The starting design was a 65-residue minibinder of three helices, set against a B30.2/SPRY domain-containing protein from Cyprinidae. All structures and outcomes here were computed, not measured, with each effect judged by comparing how a structure prediction model rated the interfaces.

Target sequence: MEKAARVEFFTDLVHSIERLDVTLDPDTAHPNLILSDYRKQVRFGEVSQDLQDNPERFDSGVCVLGKERFSSGGFYFEVQVKGKTDWDLGVVRQSINRKEKIAGSSSDGYWIVILRNGNEYKAFAGPSVSLSLRVKPQRVGVFVDYEEGLVSFYDVESSSHIYSYTDQSFIEKLLSISRPTDHHTCQLQ

Starting binder sequence: SPKEELGDLLDDEKLMKYLWQQRFPKFLAFAEKIREQDKENGKLSEEEVIRQSVEFLKEIKKEQQ

This is the structural model for those sequences.
């Protein structure tokens, strides 16, 4: 790549990169998930809703996807996870299986970080990878560079790195995924 | 020139991997600063964005070491 082209790419990115305002897609939401009126917040409800069946809805994984589709360039969003003891978040390929248990690995098209039991953080780069965090994040940032095959996770308040999936091959459109697995509200942004 | 200097910094693979993998929140803060300047004074010239980008990447490079 010519030097002038790299300069133009970088300065264009400086102007275009911003926090995306991700809107949750109710058509994908597992029946136990309750979304806010503006589709920016999700919480777990103990009573399963009587929703119309559709091919895009999660049946087994207690998950919801964002509406936004990403197929090029860089994008970034944040998820507030304050007060949660269990969650999953990240991005997935568009074609993930909606009707079976979630495999969760990058080879299956999941690029996620999870929290379990209040203090157990993991990523799934084939084998699971235990992550050592000094401070419990209250807001997690997710950056994707589609062309470079990068999905990176950050603790927003401390501006510190959590984990990166590198050298990935993205072919399909990517969507955000959230799994609020306790009774607290998960807010995107 | 500032444009050549920026190009040289962008050619540094270790620096750019460090930025994207370790310091993306600082890049985001830099981009927000540029947009705030655009709001206050009208869109910055390409030359000014390049100059500020050089300064930003130099600071990231110092931090890397």
């Amino acid at each position: 790549m010519e030097k002038a082209a790299r300069v133009e790419f970088f300065t264009d990115l400086v102007h275009s990169i911003e926090r995306l305002d991700v809107t949750l897609d109710p058509d994908t939401a597992h029946p136990n998930l309750i979304l806010s009126d503006y589709r920016k917040q999700v919480r777990f409800g103990e009573v399963s809703q009587d929703l119309q069946d559709n091919p895009e809805r999660f049946d087994s994984g207690v998950c919801v996807l964002g509406k936004e589709r990403f197929s090029s360039g860089g994008f970034y969003f944040e998820v507030q996870v304050k007060g949660k003891t269990d969650w999953d978040l990240g991005v997935v390929r568009q074609s993930i299986n909606r009707k079976e248990k979630i495999a969760g690995s990058s080879s299956d098209g999941y690029w996620i970080v999870i929290l379990r039991n209040g203090n157990e953080y993991k990523a799934f780069a084939g084998p699971s990878v235990s992550l050592s965090l000094r401070v419990k994040p209250q807001r997690v940032g997710v950056f994707v560079d589609y062309e470079e095959g990068l999905v990176s996770f950050y603790d927003v308040e401390s501006s510190s790195h959590i984990y990166s999936y590198t050298d990935q091959s993205f072919i399909e459109k990517l969507l955000s995924i959230s799994r609020p697995t306790d009774h607290h509200t998960c807010q995107l942004q | 020139s500032p444009k050549e200097e920026l190009g040289d910094l962008l050619d540094d693979e270790k620096l750019m991997k460090y930025l994207w993998q370790q310091r993306f929140p600082k890049f985001l803060a830099f981009a927000e600063k540029i947009r705030e300047q655009d709001k206050e004074n009208g869109k910055l010239s390409e030359e000014e964005v390049i100059r500020q980008s050089v300064e930003f990447l130099k600071e990231i490079k110092k931090e890397q070491q």

The binder's second helix supplied most of the interface. Its W20, F24, F27 and L28 covered a hydrophobic surface formed by the target's helical F10, L13, V14 and I17 and its strand residues Y76, F143 and Y154. The first helix laid leucines against target V7 and formed salt bridges with target K3 and R6, while the third rested along the target helix from V7 to H15. Each mutant was made from the best design so far, called the baseline, and compared with it.

E32M, in the second helix, reduced predicted binding. The glutamate had grazed target R19, whereas methionine found no lasting partner, and binder W20 lost contact with target F143. An uncharged side chain may have had little to offer this charged edge of the site.

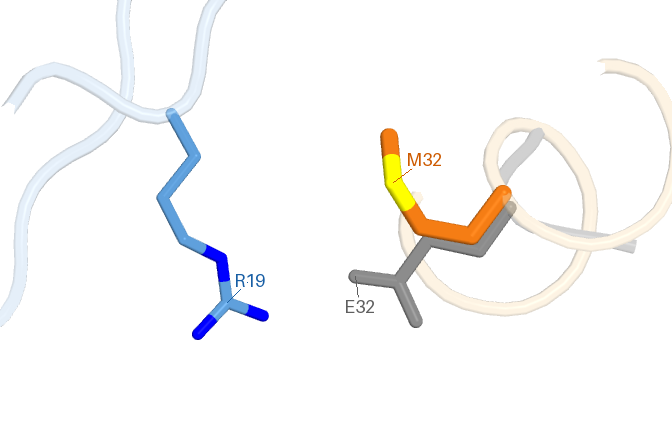
E32M beside target R19, with the old side chain in gray, the new one in orange and the target residue in blue. Here and below, any dashes link polar atoms that lie close in one sampled model; the discussion ignores those that don't recur across predictions.

L10A in the first helix and R35H in the second together improved predicted binding, and both entered the baseline. Leucine had touched target R6, V7 and F10, of which alanine kept only R6. At position 35, a hydrogen bond to the backbone of target I17 gave way to bonds with the backbone of V14 and H15. This mutant alone could not show which mutation was responsible.

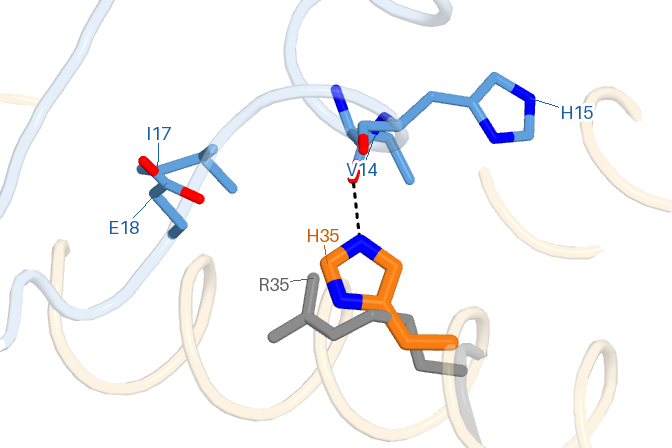
R35H with target V14, H15, I17 and E18.

L19F, in the second helix, came out behind in the prediction. The ring settled against target F10, which leucine had only brushed, and binder W20 gained contact with target F9 and F143. These added contacts did not explain the setback.

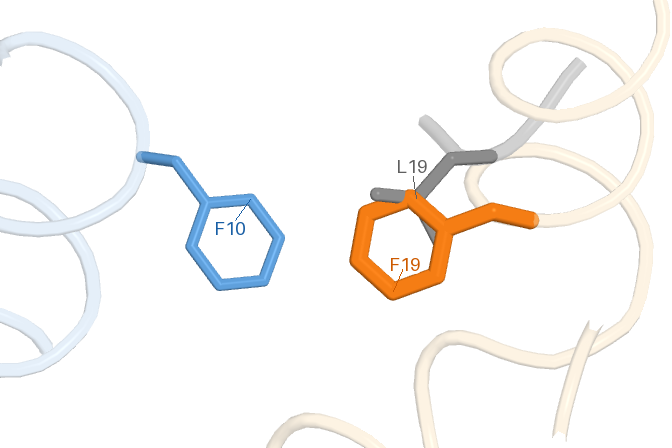
L19F next to target F10.

With S53M in the third helix, predicted binding was weaker. Serine had already met target F10, and methionine kept that contact while extending to V14. The added hydrophobic contact looked reasonable, but this position may have been too close to the target helix to suit a long side chain.

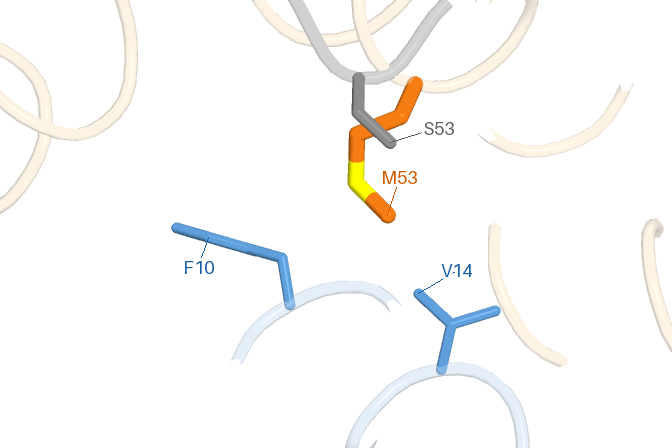
S53M with target F10 and V14.

The second-helix pair W20F and E32R left predicted binding essentially unchanged and was not kept. Tryptophan had touched target L13 and made a backbone hydrogen bond with Y154; phenylalanine lacked that bond but lay against F9, L13 and F143. Arginine exchanged the glutamate's salt bridge to target R19 for bridges to E18 and E78. Either both mutations mattered little or their effects cancelled.

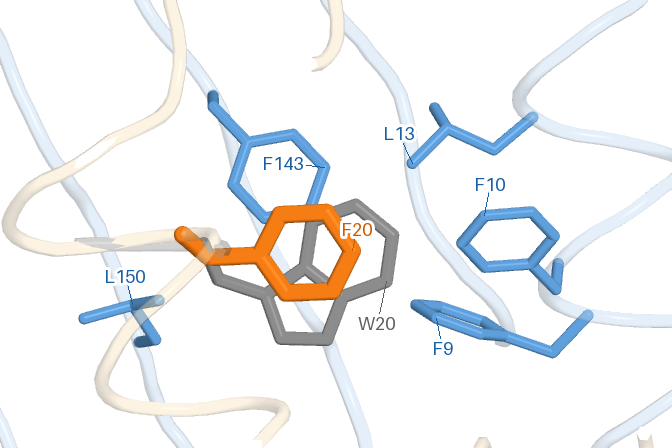
W20F among target F9, F10, L13, F143 and L150.

G7N, in the first helix, was predicted to be neutral, so glycine stayed. Asparagine rested on target V7, where glycine had scarcely reached K3 and V7, but binder D11 lost its salt bridge to target R6. Filling this space brought no evident net advantage.

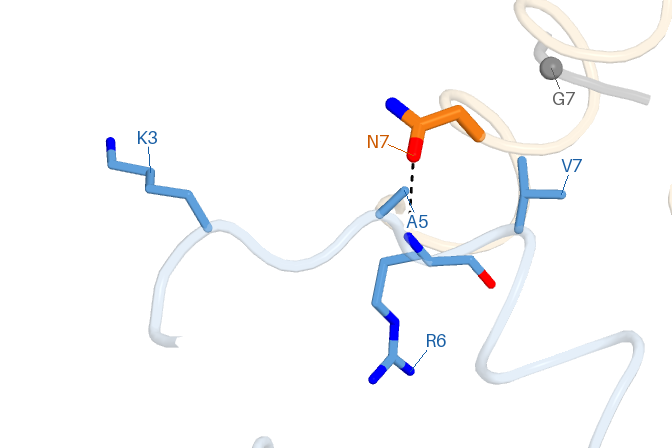
G7N near target K3, A5, R6 and V7.

The predicted effect of F24L, in the second helix, was negative. Leucine retained the contacts with target Y76, F143 and Y154 but no longer reached I17. A flat ring probably fitted this cluster of aromatic residues better than a smaller, branched side chain did.

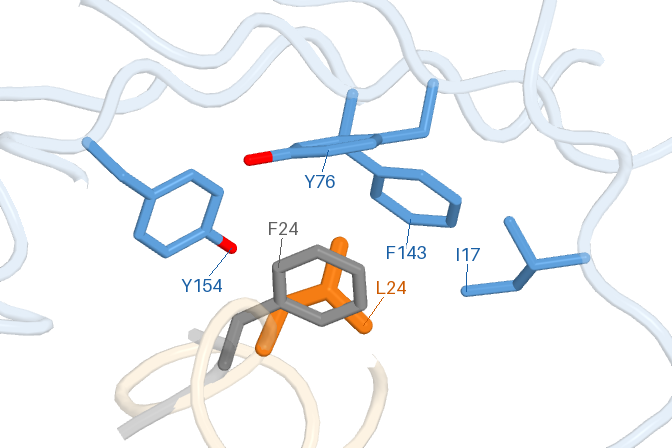
F24L with target I17, Y76, F143 and Y154.

E32R on its own strengthened predicted binding and joined the baseline. The salt bridge to target R19 was again replaced by bridges to E18 and E78, suggesting that a long, positive side chain made better use of this charged patch. Binder W20 also gained target F9 and F143, although H35 lost its hydrogen bonds to the target backbone. Since E32R had brought no gain alongside W20F, the phenylalanine had probably offset its benefit.

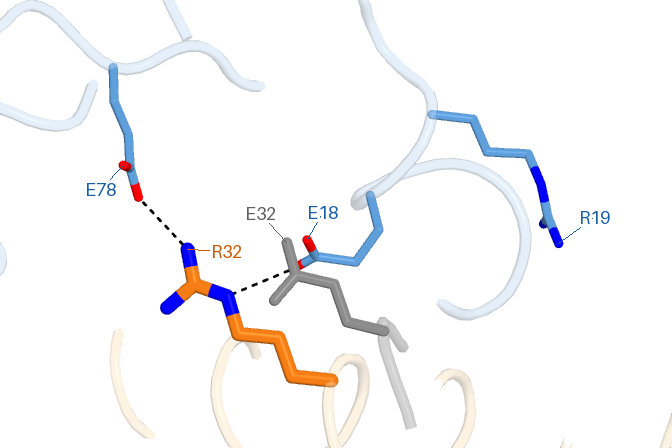
E32R with target E18, R19 and E78.

S1D, at the binder's amino terminus, made no appreciable difference to predicted binding and was set aside. Neither serine nor aspartate held a contact with the target, consistent with a position outside the interface.

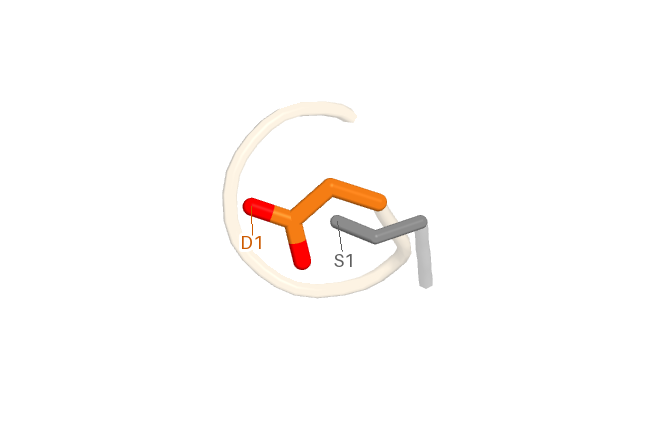
S1D, with no target residue near enough to be drawn.

Combining W20L in the second helix with F56I in the third greatly reduced predicted binding, and the binder adopted a different pose. Tryptophan had nestled among target F9, F10, L13 and F143, with a backbone hydrogen bond to Y154, while leucine only skimmed F10. Isoleucine at 56 touched target R6 and V7 as well as the F10 that phenylalanine had met. Loss of the large tryptophan anchor was a plausible cause, though the paired mutation and the new pose left that uncertain.

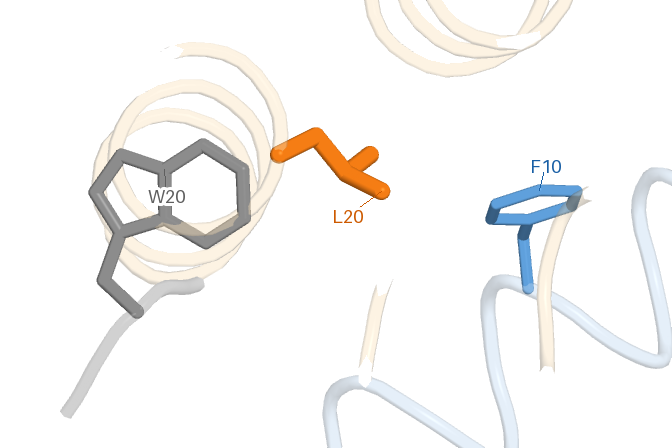
W20L near target F10, with the old binder laid onto the new pose.

L19R, in the second helix, was predicted to be strongly deleterious. Leucine's light touch on target F10 disappeared, as did the contact between binder M16 and that ring. A charge may have been poorly tolerated beside this hydrophobic surface. Taken with L19F, the result suggested that leucine's size and shape mattered, perhaps for the binder's own packing.

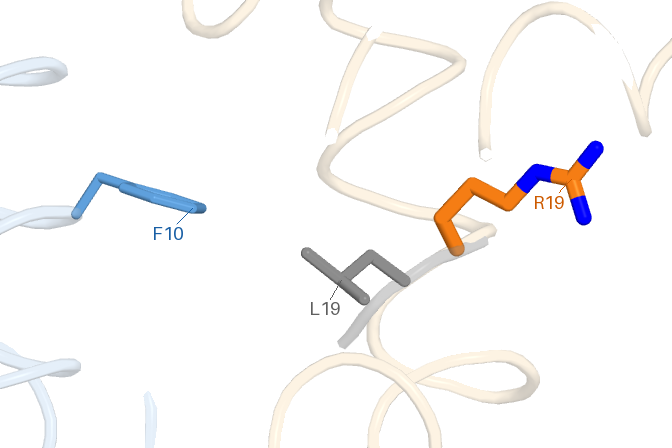
L19R next to target F10.

The first-helix mutant carrying L6V and D11N came out far behind in the prediction. The shorter valine lost leucine's contact with target V7. Aspartate had lain against target K3 and formed a salt bridge with R6, whereas asparagine merely grazed M1. Binder A10 also lost target R6, and M16 and W20 lost target F10. The first helix seemed to have loosened its hold, but neither mutation could be blamed separately.

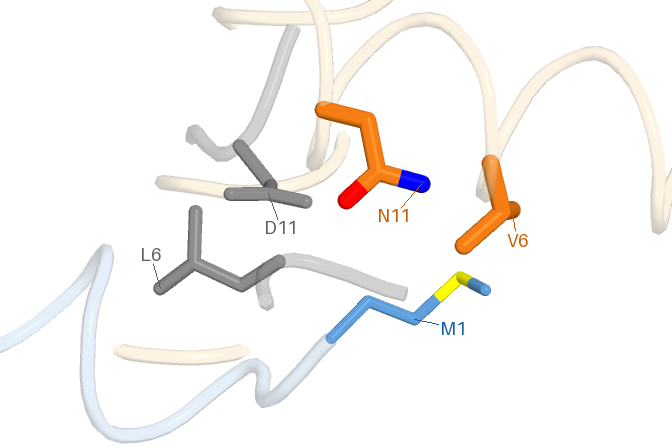
D11N and L6V with target M1, the old binder laid onto the new pose.

Predicted binding was about the same with Q21T, in the second helix, and the baseline stood. Glutamine had contacted target L150 and made a backbone hydrogen bond with H161, while threonine only brushed these and neighboring residues. The glutamine contacts were apparently dispensable, or were balanced by small gains such as a backbone hydrogen bond between binder A10 and target R6.

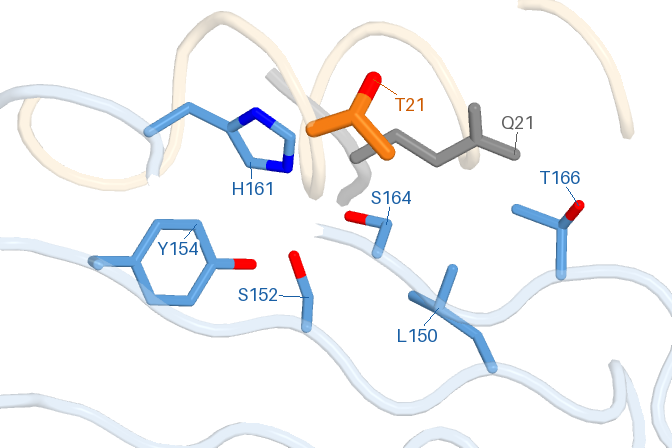
Q21T with target L150, S152, Y154, H161, S164 and T166.

F30E, also in the second helix, made predicted binding much weaker. Phenylalanine had covered target V14, and glutamate made no stable contact in its place. Binder D11 also lost target R6, and binder V49 lost target H15. Replacing a ring with a carboxylate probably removed useful hydrophobic packing along the target helix.

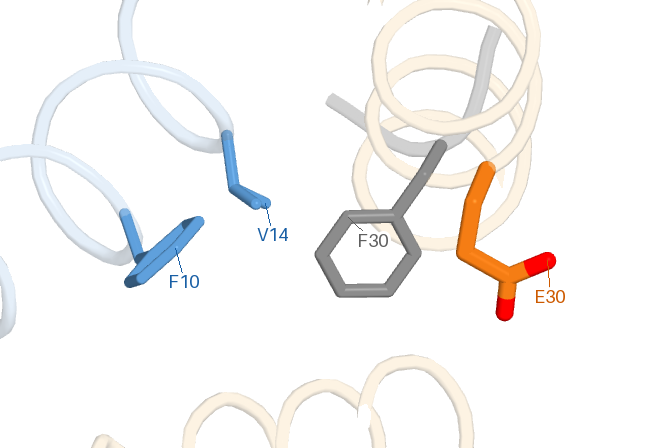
F30E with target F10 and V14.

A10L, which restored the original first-helix residue, had a negative predicted effect. Leucine again reached target V7 and F10 in addition to R6, but binder D11 no longer lay against target K3 and R6, and W20 lost target F9. This single mutation showed that the prediction preferred alanine in this background, possibly because a small side chain let its neighbors sit better.

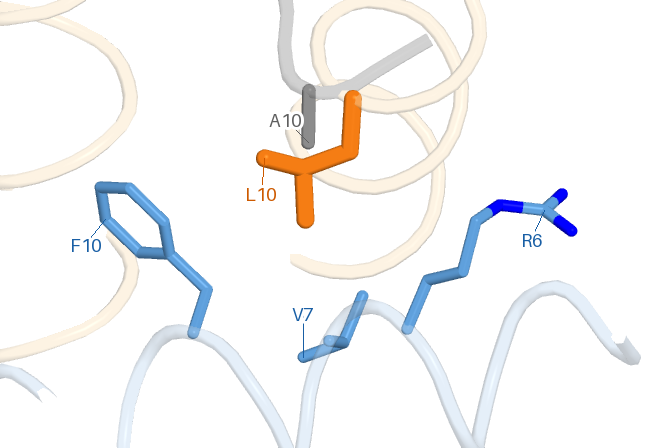
A10L with target R6, V7 and F10.

F24Y, in the second helix, was predicted to be deleterious. Like leucine before it, tyrosine kept target Y76, F143 and Y154 and lost I17. An aromatic ring was therefore not sufficient, and the added hydroxyl may have been hard to accommodate in this largely nonpolar pocket.

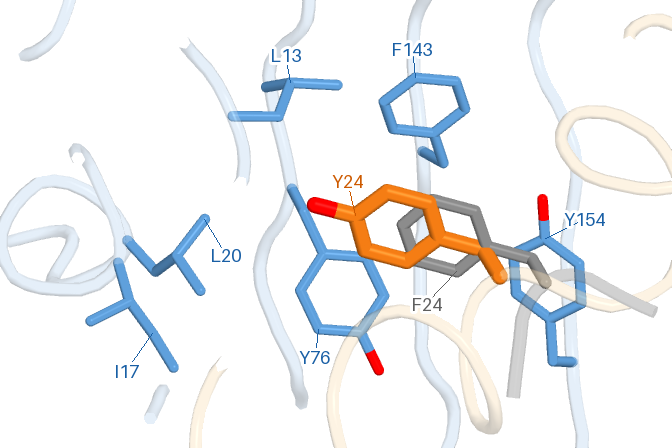
F24Y among target L13, I17, L20, Y76, F143 and Y154.

K39R, toward the end of the second helix, came out ahead in the prediction and was carried forward. Lysine had had no regular partner, whereas arginine formed a salt bridge with target E18. Binder R32 gave up E18 but kept target E78, and binder F30 gained target F10. The benefit may have come from giving each glutamate its own arginine, whose broad charged group pairs well with a carboxylate.

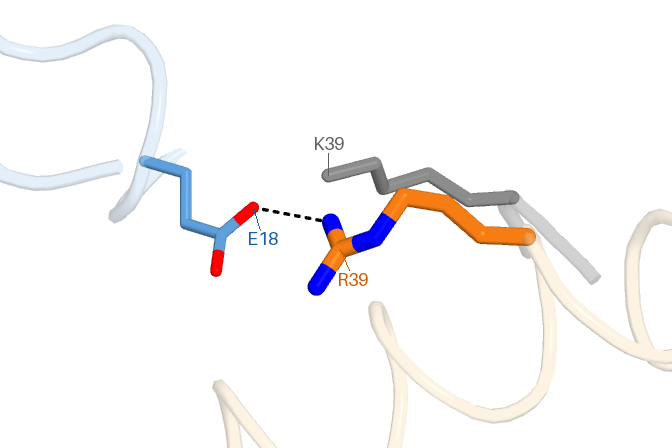
K39R beside target E18.

With D11W in the first helix, predicted binding was sharply reduced. Aspartate had touched only target K3 in this baseline, while tryptophan spread over E2, K3 and R6 and made a backbone hydrogen bond with R6. Farther away, binder Q21 lost its bond to target H161, and F30 lost target F10. The bulky ring may have shifted the binder, and it removed a negative charge beside basic target residues.

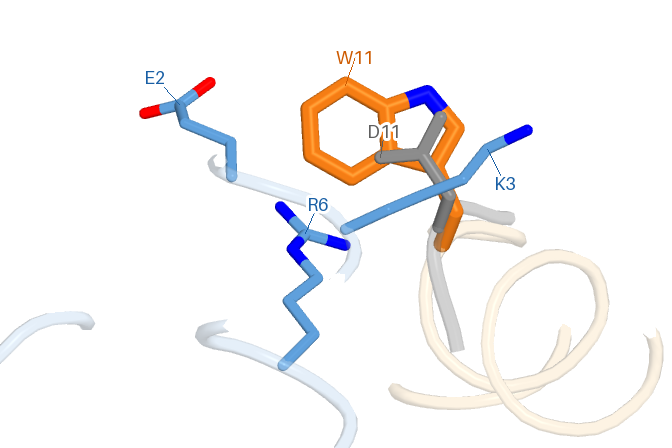
D11W with target E2, K3 and R6.

The best design overall carried L10A, E32R, R35H and K39R. Its predicted binding was much stronger than that of the starting design, and its interface was modelled with confidence.

Final binder sequence: SPKEELGDLADDEKLMKYLWQQRFPKFLAFARKIHEQDRENGKLSEEEVIRQSVEFLKEIKKEQQ

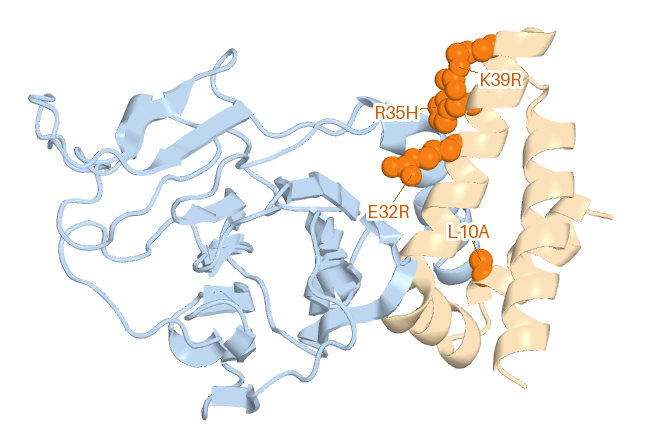
The whole final complex, with the target in pale blue, the binder in pale orange and the side chains that differ from the start as orange spheres.

Against this target, the predictions favored a hydrophobic second helix with charged partners at either end of the site. Binder W20 sat among target F9, F10, L13 and F143, binder F24 faced target Y76, F143 and Y154, and binder F30 covered target F10 and V14. Phenylalanine outperformed every replacement tried at 24 and 30, while the case for tryptophan at 20 rested on double mutants. Binder F27 and L28 completed this surface but were never varied. At the acidic edge, arginines at binder 32 and 39 were preferred, pairing with target E78 and E18. Nearby, binder H35 bonded to the target backbone, though it was never tested alone. At the basic end, the predictions favored a small alanine at binder 10 and retaining D11, along with L6, whose own contribution was not isolated.

The predictions disfavored arginine at binder 19, glutamate at 30, methionine at 32, and extra bulk at 10, 11, 19 or 53. Larger hydrophobic side chains at each of those four positions touched more of the target yet weakened predicted binding, so preserving the fit of the aromatic core and matching the charges around it was a better guide than adding contacts.